Designing a minibinder against the acetylase RimI

The target is RimI from Paenibacillus, the enzyme that acetylates ribosomal protein S18.

Target sequence: MTLNIRPTHPNDVLPLNALMHEYVVGFYNNPWPGDQAIELLIKNLLDQQIGVQFVAEQEGELIGFATLYFTYSTMKANRVAIMNDLFVTEACREGEAEAKLFEHCQQYTREHGCAYMSWITAATNERAQQLFERLGAARGTWVNYSIT

The site spans two helical stretches, a strand and nearby loops. It offers nonpolar side chains, including Val13, Leu14, Pro15 and Ala18, alongside many acidic ones, including Glu22, Asp35, Glu39, Glu61 and Glu90. The binder, 93 residues long, meets it with its N-terminus and first two helices.

Starting binder sequence: SALSAEEFGEQALEQLRSYKRRFSSGTLSAKEAAALRSRRRHLFEQLARAPTEEFPPEIRAELARLVEEFRRTSDSPAERRAASRAVRNLRRQ

Predicted starting complex, target first:
Amino acid sequence: MTLNIRPTHPNDVLPLNALMHEYVVGFYNNPWPGDQAIELLIKNLLDQQIGVQFVAEQEGELIGFATLYFTYSTMKANRVAIMNDLFVTEACREGEAEAKLFEHCQQYTREHGCAYMSWITAATNERAQQLFERLGAARGTWVNYSIT
Amino acid sequence: SALSAEEFGEQALEQLRSYKRRFSSGTLSAKEAAALRSRRRHLFEQLARAPTEEFPPEIRAELARLVEEFRRTSDSPAERRAASRAVRNLRRQ
């Protein structure tokens, strides 16, 4: 089966919304923000200004996606990419799509002049941690905080 | 929806046709089928809330036909209810 990794296109909005629903609700068991909000987010990323989304497509069906958001590093005085999402549907998770999406994000980050790509994953998610280390990622030493 | 009625209707129709082809192929694993049913149910819920009176008439009619076809063959009470609401909305005058 041929796996295609590519940026999103306007015709992806509805099928990507469905895949993001699997991610937010199915995988993370989080409340759904709403179809309009998610579709607007997808549309806002189409022009690749505040971020970019990539999809993994197989036999005309979206089976995974990744989201990069752009920000800045003061220490590097340059843009950085945050890999906010990396997801492959459960049925395809044992294939190559997750690694291919990650590698595509990494390549995009390098080619577009970002200083680095960074992301977080749950401390208990050993599968993801092992994958990232195998792909050459360095584990960070910073503690992540948030406040509402 | 962030899509126009025409965009939404066209993308919804394309998705339902793809689901029909995939279920008819006889090649879906149990996990693949479950994922596609979940996506299909979510789409029915969207169609149940959409401004379907603004869809192109051909798209609206074909969506109603396909959703009803899926409703008749669904093993899921929740999916059948979502499909029923979607058909009602698609056929509303």

All structures and binding effects here come from computation, and only experiments could confirm them. Each round mutates the current lead, initially the starting binder, and is judged against it.

1. R39L replaces an arginine in binder helix 2 that lies against target Ala18, forms salt bridges with Glu22 and Glu61, and hydrogen-bonds to the Leu62 backbone. Predicted affinity is much lower, and the mutation is dropped. No reliable bound arrangement emerges, probably because leucine can make none of arginine's polar links.

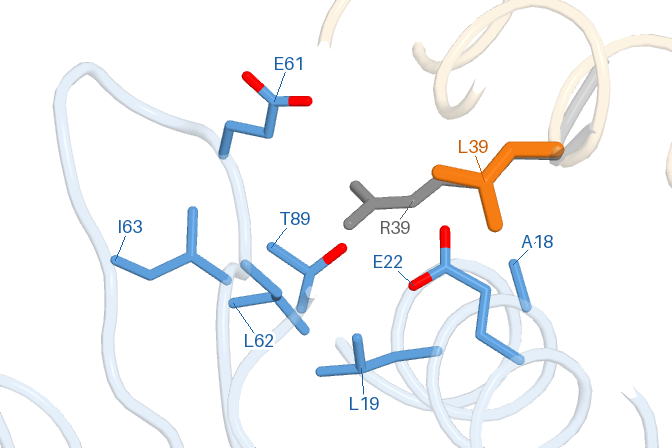
R39L overlaid on the earlier pose near target Ala18, Glu22, Glu61 and Leu62, with the old side chain gray, the new one orange and target residues blue. The close-ups each come from a single predicted structure, whose polar contacts are dashed; a bond that most other predictions lack is treated as absent in the text.

2. A12D + Q15F + R39F alters the same arginine and two residues in binder helix 1: Ala12, which grazes target Leu14, and Gln15, which rests on Pro15. The variant is far inferior by the score and is discarded. Its placement is uncertain. Losing the arginine could suffice, as in round 1, but the three effects cannot be separated.

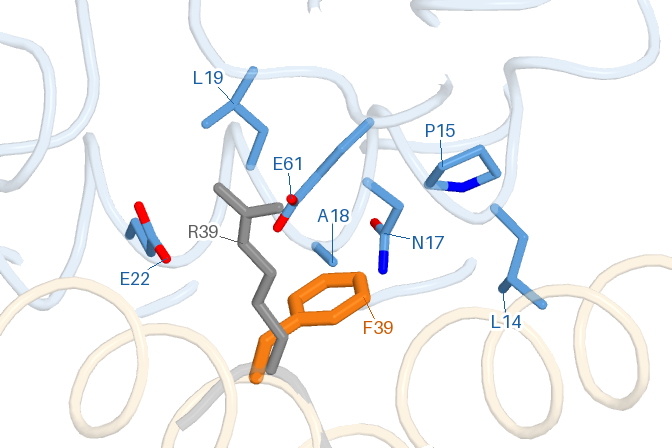
R39F overlaid on the earlier pose, near target Ala18, Glu22 and Glu61.

3. In S1N + A2S + Q46Y, binder Ser1 starts out hydrogen-bonded to target Glu39. Ala2 touches Glu39 and Leu40 and makes backbone hydrogen bonds with Glu39 and Lys43, while Gln46 contacts Asp35 and bonds to Glu39. Predicted affinity is lower, so the lead stands. Tyr46 keeps the glutamine's partners and adds Leu14, but the first two residues now bond only to Lys43. The loosened N-terminus may outweigh the extra packing.

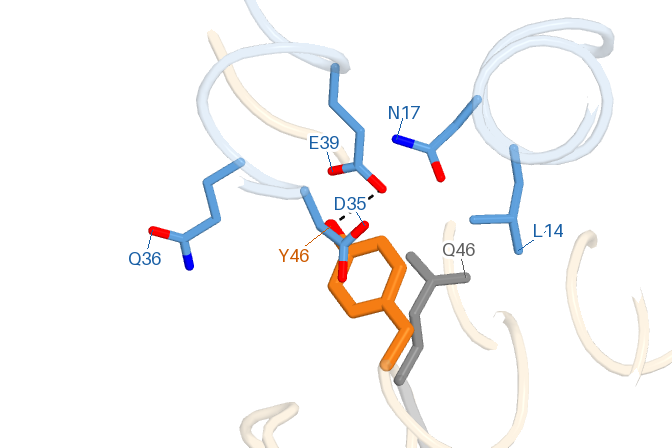
Q46Y with target Leu14, Asp35 and Glu39.

4. A12Q enlarges the binder alanine at the edge of target Leu14. This design is inferior by the score and is set aside. The model cannot place it with confidence. A longer, polar side chain may fit poorly here, though alanine's slight contact explains little.

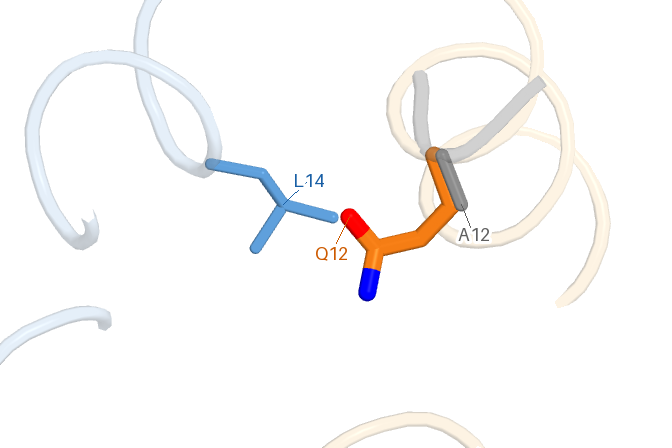
A12Q beside target Leu14.

5. Q15M exchanges the binder glutamine resting on target Pro15 for methionine. Predicted affinity is much higher, and this becomes the current lead. Met15 covers both Leu14 and Pro15, although binder Arg39 loses its salt bridge to Glu61. A flexible, nonpolar side chain likely suits this hydrophobic patch better than an amide, which must shed water to lie there.

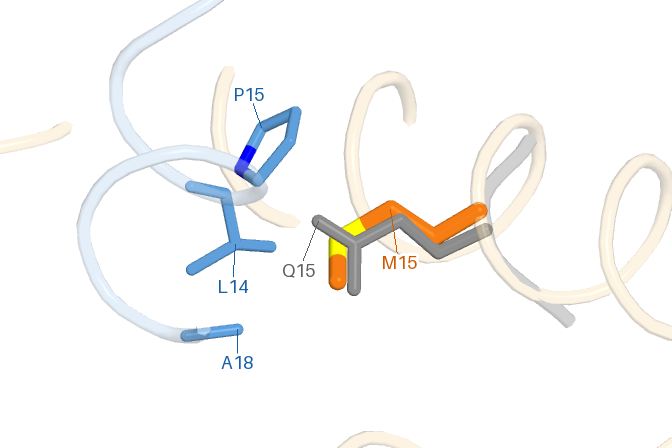
Q15M with target Leu14, Pro15 and Ala18.

6. A35S + L36H + S38R falls within binder helix 2. Ala35 only brushes target Thr89, Leu36 leans on Glu61, and Ser38 has no lasting partner. The combination is superior by the score, and all three mutations are carried forward. Ser35 hydrogen-bonds to Glu22, His36 bonds to Glu61 while still packing against it, and Arg38 forms a salt bridge with Glu22. Binder His42 also gains a bond to Asn17. Supplying donors to acidic groups plausibly explains the gain, but no single mutation can claim it.

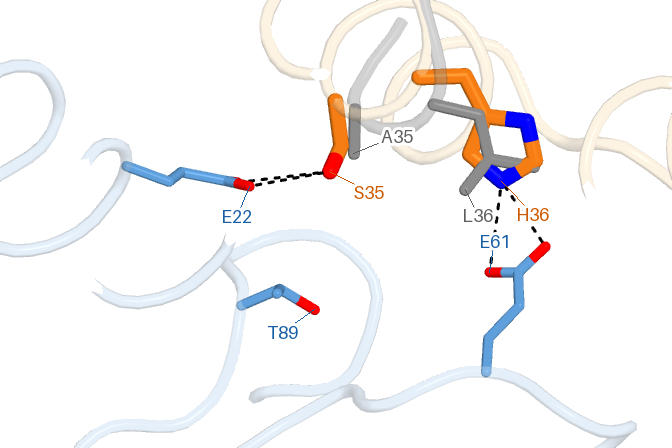
A35S and L36H with target Glu22, Glu61 and Thr89.

7. A2S + F8G + R39K changes binder Ala2, next to target Glu39, Leu40 and Lys43; Phe8, which covers Leu14; and Arg39, now touching Ala18, Leu19, Glu22 and the Leu62 backbone. Predicted affinity is far lower, and the lead is retained. No dependable complex is found. Lysine keeps the charge without arginine's broad hydrogen-bonding group, while glycine removes a ring and can weaken a helix, so several causes are possible.

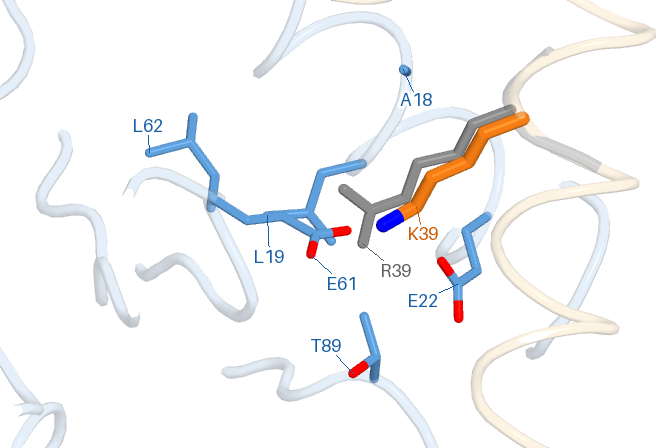
R39K with target Ala18, Leu19, Glu22 and Leu62.

8. F8E + S29K + R39Y replaces binder Phe8 and Arg39, with the contacts just described, and Ser29, a loop residue skimming target Ala91. By the score it is greatly inferior, and it goes no further. The binding geometry is unresolved. Placing a charge against Leu14 and removing Glu22's arginine partner are both plausible costs.

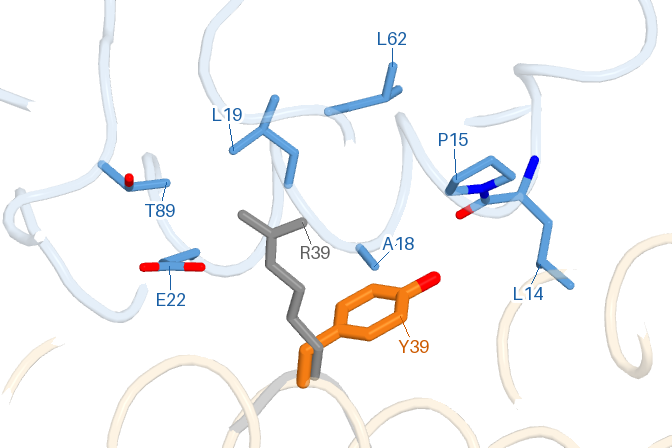
R39Y overlaid on the earlier pose, near target Ala18, Leu19, Glu22 and Leu62.

9. R22Q neutralizes an arginine in binder helix 1 that forms salt bridges with target Glu59 and Glu61. Predicted affinity is lower, so arginine stays. Gln22 hydrogen-bonds to Glu61 and binder Tyr19 gains contact there, but His36 loses its bond to Glu61, and Ser1 and Ala2 lose theirs to Glu39. A neutral amide is probably a weaker partner for two neighboring carboxylates.

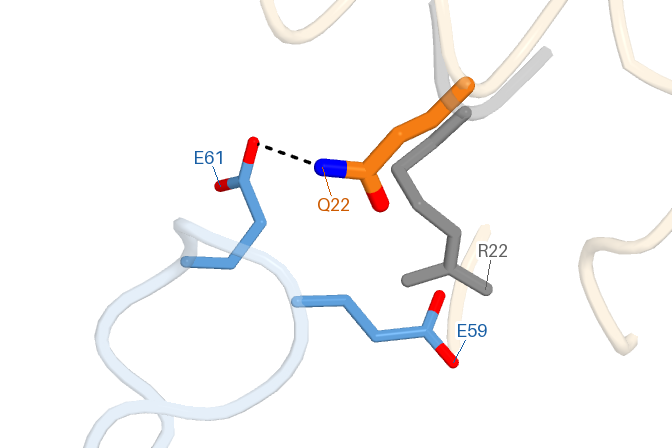
R22Q with target Glu59 and Glu61.

10. P56D alters a binder loop proline with no persistent target contact. Predicted affinity is essentially unchanged, and the mutation is not kept. The aspartate also finds no partner, as expected away from the interface.

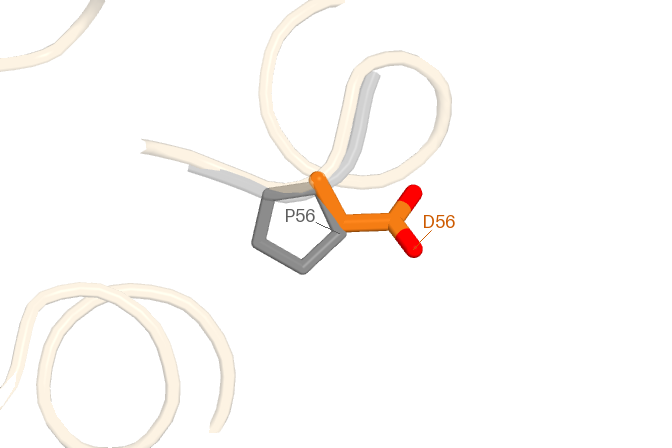
P56D, with no target residue close enough to be drawn.

11. E7A + S18R + K31R involves binder Glu7, which has no regular partner; Ser18, at the fringe of target Glu59, Gly60 and Glu61; and Lys31, which touches Ala91 and pairs with Glu90. The variant is about level by the score, leaving the lead in place. Ala7 makes no steady contact, Arg18 bonds to the Gly60 backbone, and Arg31 reproduces the lysine's contacts. Either positive side chain seems to serve Glu90.

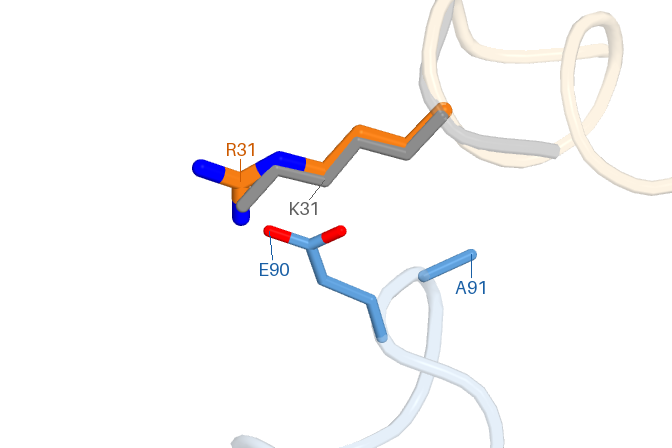
K31R with target Glu90 and Ala91.

12. H36Y swaps the binder histidine that packs against and hydrogen-bonds to target Glu61. Predicted affinity hardly moves, and histidine remains. Tyr36 keeps only the packing, and binder Arg22 loses its bridge to Glu61. Binder Tyr19 now touches that glutamate, which may compensate.

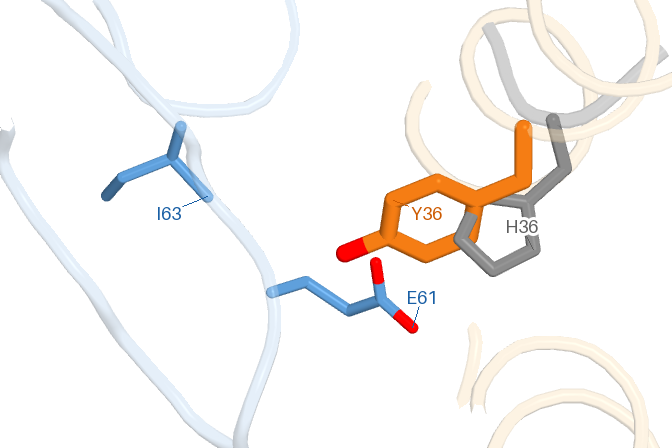
H36Y with target Glu61 and Ile63.

13. S18R, now alone, lengthens the binder serine bordering target Glu59, Gly60 and Glu61. It is comparable by the score and is not adopted. Arg18 again touches Gly60 and bonds to its backbone, but forms no salt bridge. An exposed hydrogen bond may gain little over bonding to water.

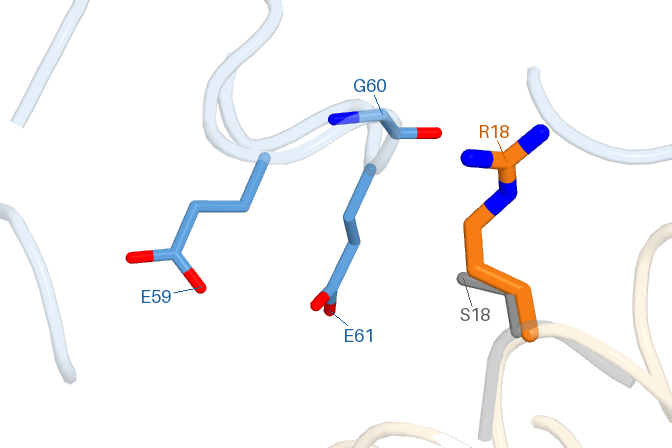
S18R with target Glu59, Gly60 and Glu61.

14. S35K replaces the binder serine hydrogen-bonded to target Glu22. Predicted affinity is lower, and serine is retained. Lys35 reaches instead to Glu61, forming a salt bridge, and lies against Thr89. Binder Lys31 loses packing on Glu90, and the N-terminal bonds to Glu39 disappear. The longer side chain may shift the binder, costing more than the bridge returns.

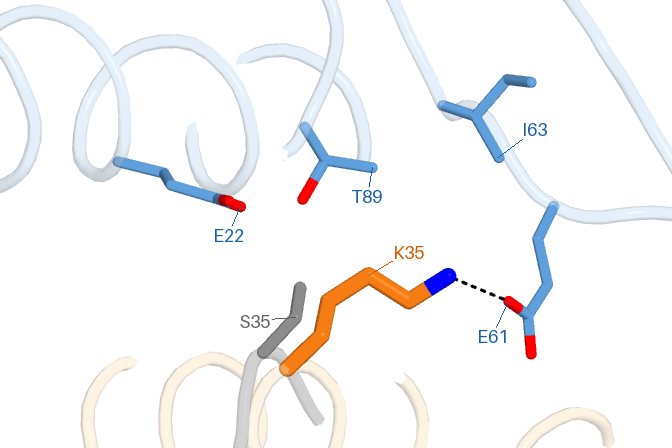
S35K with target Glu22, Glu61 and Thr89.

15. R38K shortens the binder arginine that joined in pairing with target Glu22. The score shows little difference, and the lead is unchanged. Lys38 has no stable contact, and binder His36 stops packing on Glu61. This salt bridge appears dispensable, perhaps because Ser35 and Arg39 already serve Glu22.

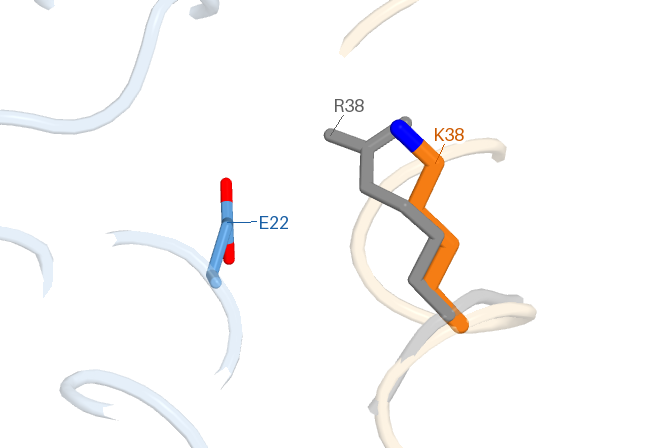
R38K with target Glu22.

16. E32D + Q46R + S76D changes binder Glu32, which rests on target Ala91; Gln46, which contacts Asp35 and Glu39; and Ser76, a loop residue without a steady partner. The result is inferior by the score and is left behind. Asp32 still touches Ala91, and Asp76 stays unengaged. Arg46 bridges to Asp35 and Glu39, and binder Arg39 regains Glu61, yet the N-terminal bonds to Glu39 and the His42 bond to Asn17 vanish. Arg46 might compete with the N-terminus for Glu39, though its effect is not isolated.

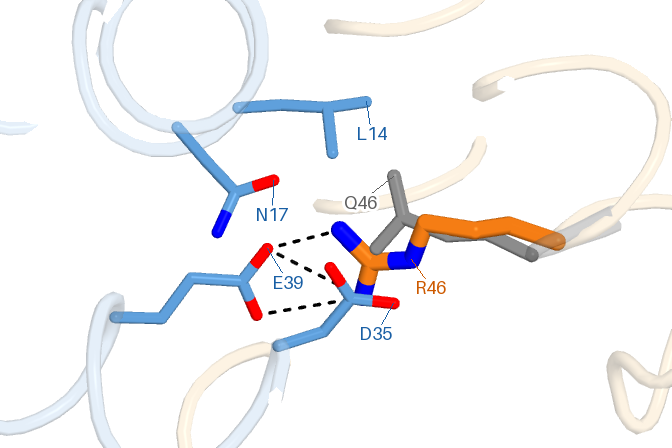
Q46R with target Asp35 and Glu39.

17. Q11D + H36N + L43F replaces binder Gln11, which packs against target Asn11 and Leu14 and bonds to the backbone of Pro10, Val13 and Leu14; His36, bonded to Glu61; and Leu43, which touches Leu14. Predicted affinity is much lower, and none is kept. The model settles on no trustworthy arrangement. Aspartate lacks glutamine's reach and hydrogen-bond donor, and phenylalanine could crowd Leu14, but the cause remains open.

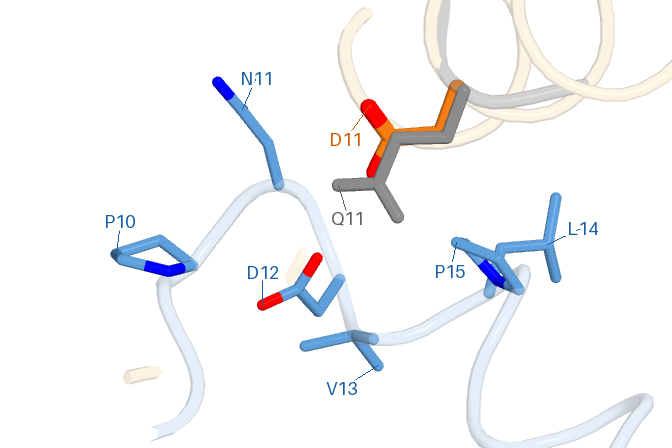
Q11D overlaid on the earlier pose, near target Pro10, Asn11, Val13 and Leu14.

The best design overall is the lead from round 6, carrying Q15M + A35S + L36H + S38R. Its predicted affinity is much higher than the starting binder's, and its interface is modelled with confidence.

Final binder sequence: SALSAEEFGEQALEMLRSYKRRFSSGTLSAKEAASHRRRRRHLFEQLARAPTEEFPPEIRAELARLVEEFRRTSDSPAERRAASRAVRNLRRQ

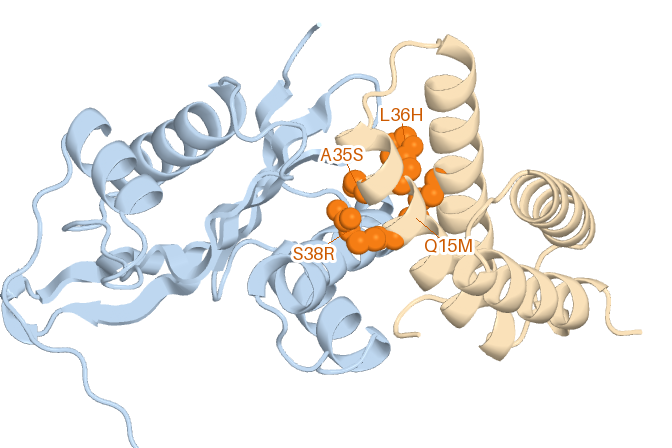
The final complex, with the target pale blue, the binder pale orange and the side chains that differ from the start as orange spheres.

For this target, the predictions favor nonpolar cover over Leu14 and Pro15. Binder Met15 gives the clearest gain, with Leu3, Phe8 and Leu43 also surrounding Leu14 and Gln11 bonding to the nearby backbone. They favor arginine at binder position 39, facing target Glu22 and the Leu62 backbone, and at position 22, facing Glu59 and Glu61. Position 35 does better with a small hydroxyl than with lysine, while 36 accepts histidine or tyrosine, and 31 and 38 accept lysine or arginine.

The predictions argue against enlarging binder Ala12 or replacing Arg39, although only leucine is tested alone at 39. They also suggest preserving the bonds from binder Ser1 and Ala2 to target Glu39, whose loss accompanies several setbacks. Even on this acidic surface, an added salt bridge brings no predicted benefit when established contacts are given up with it.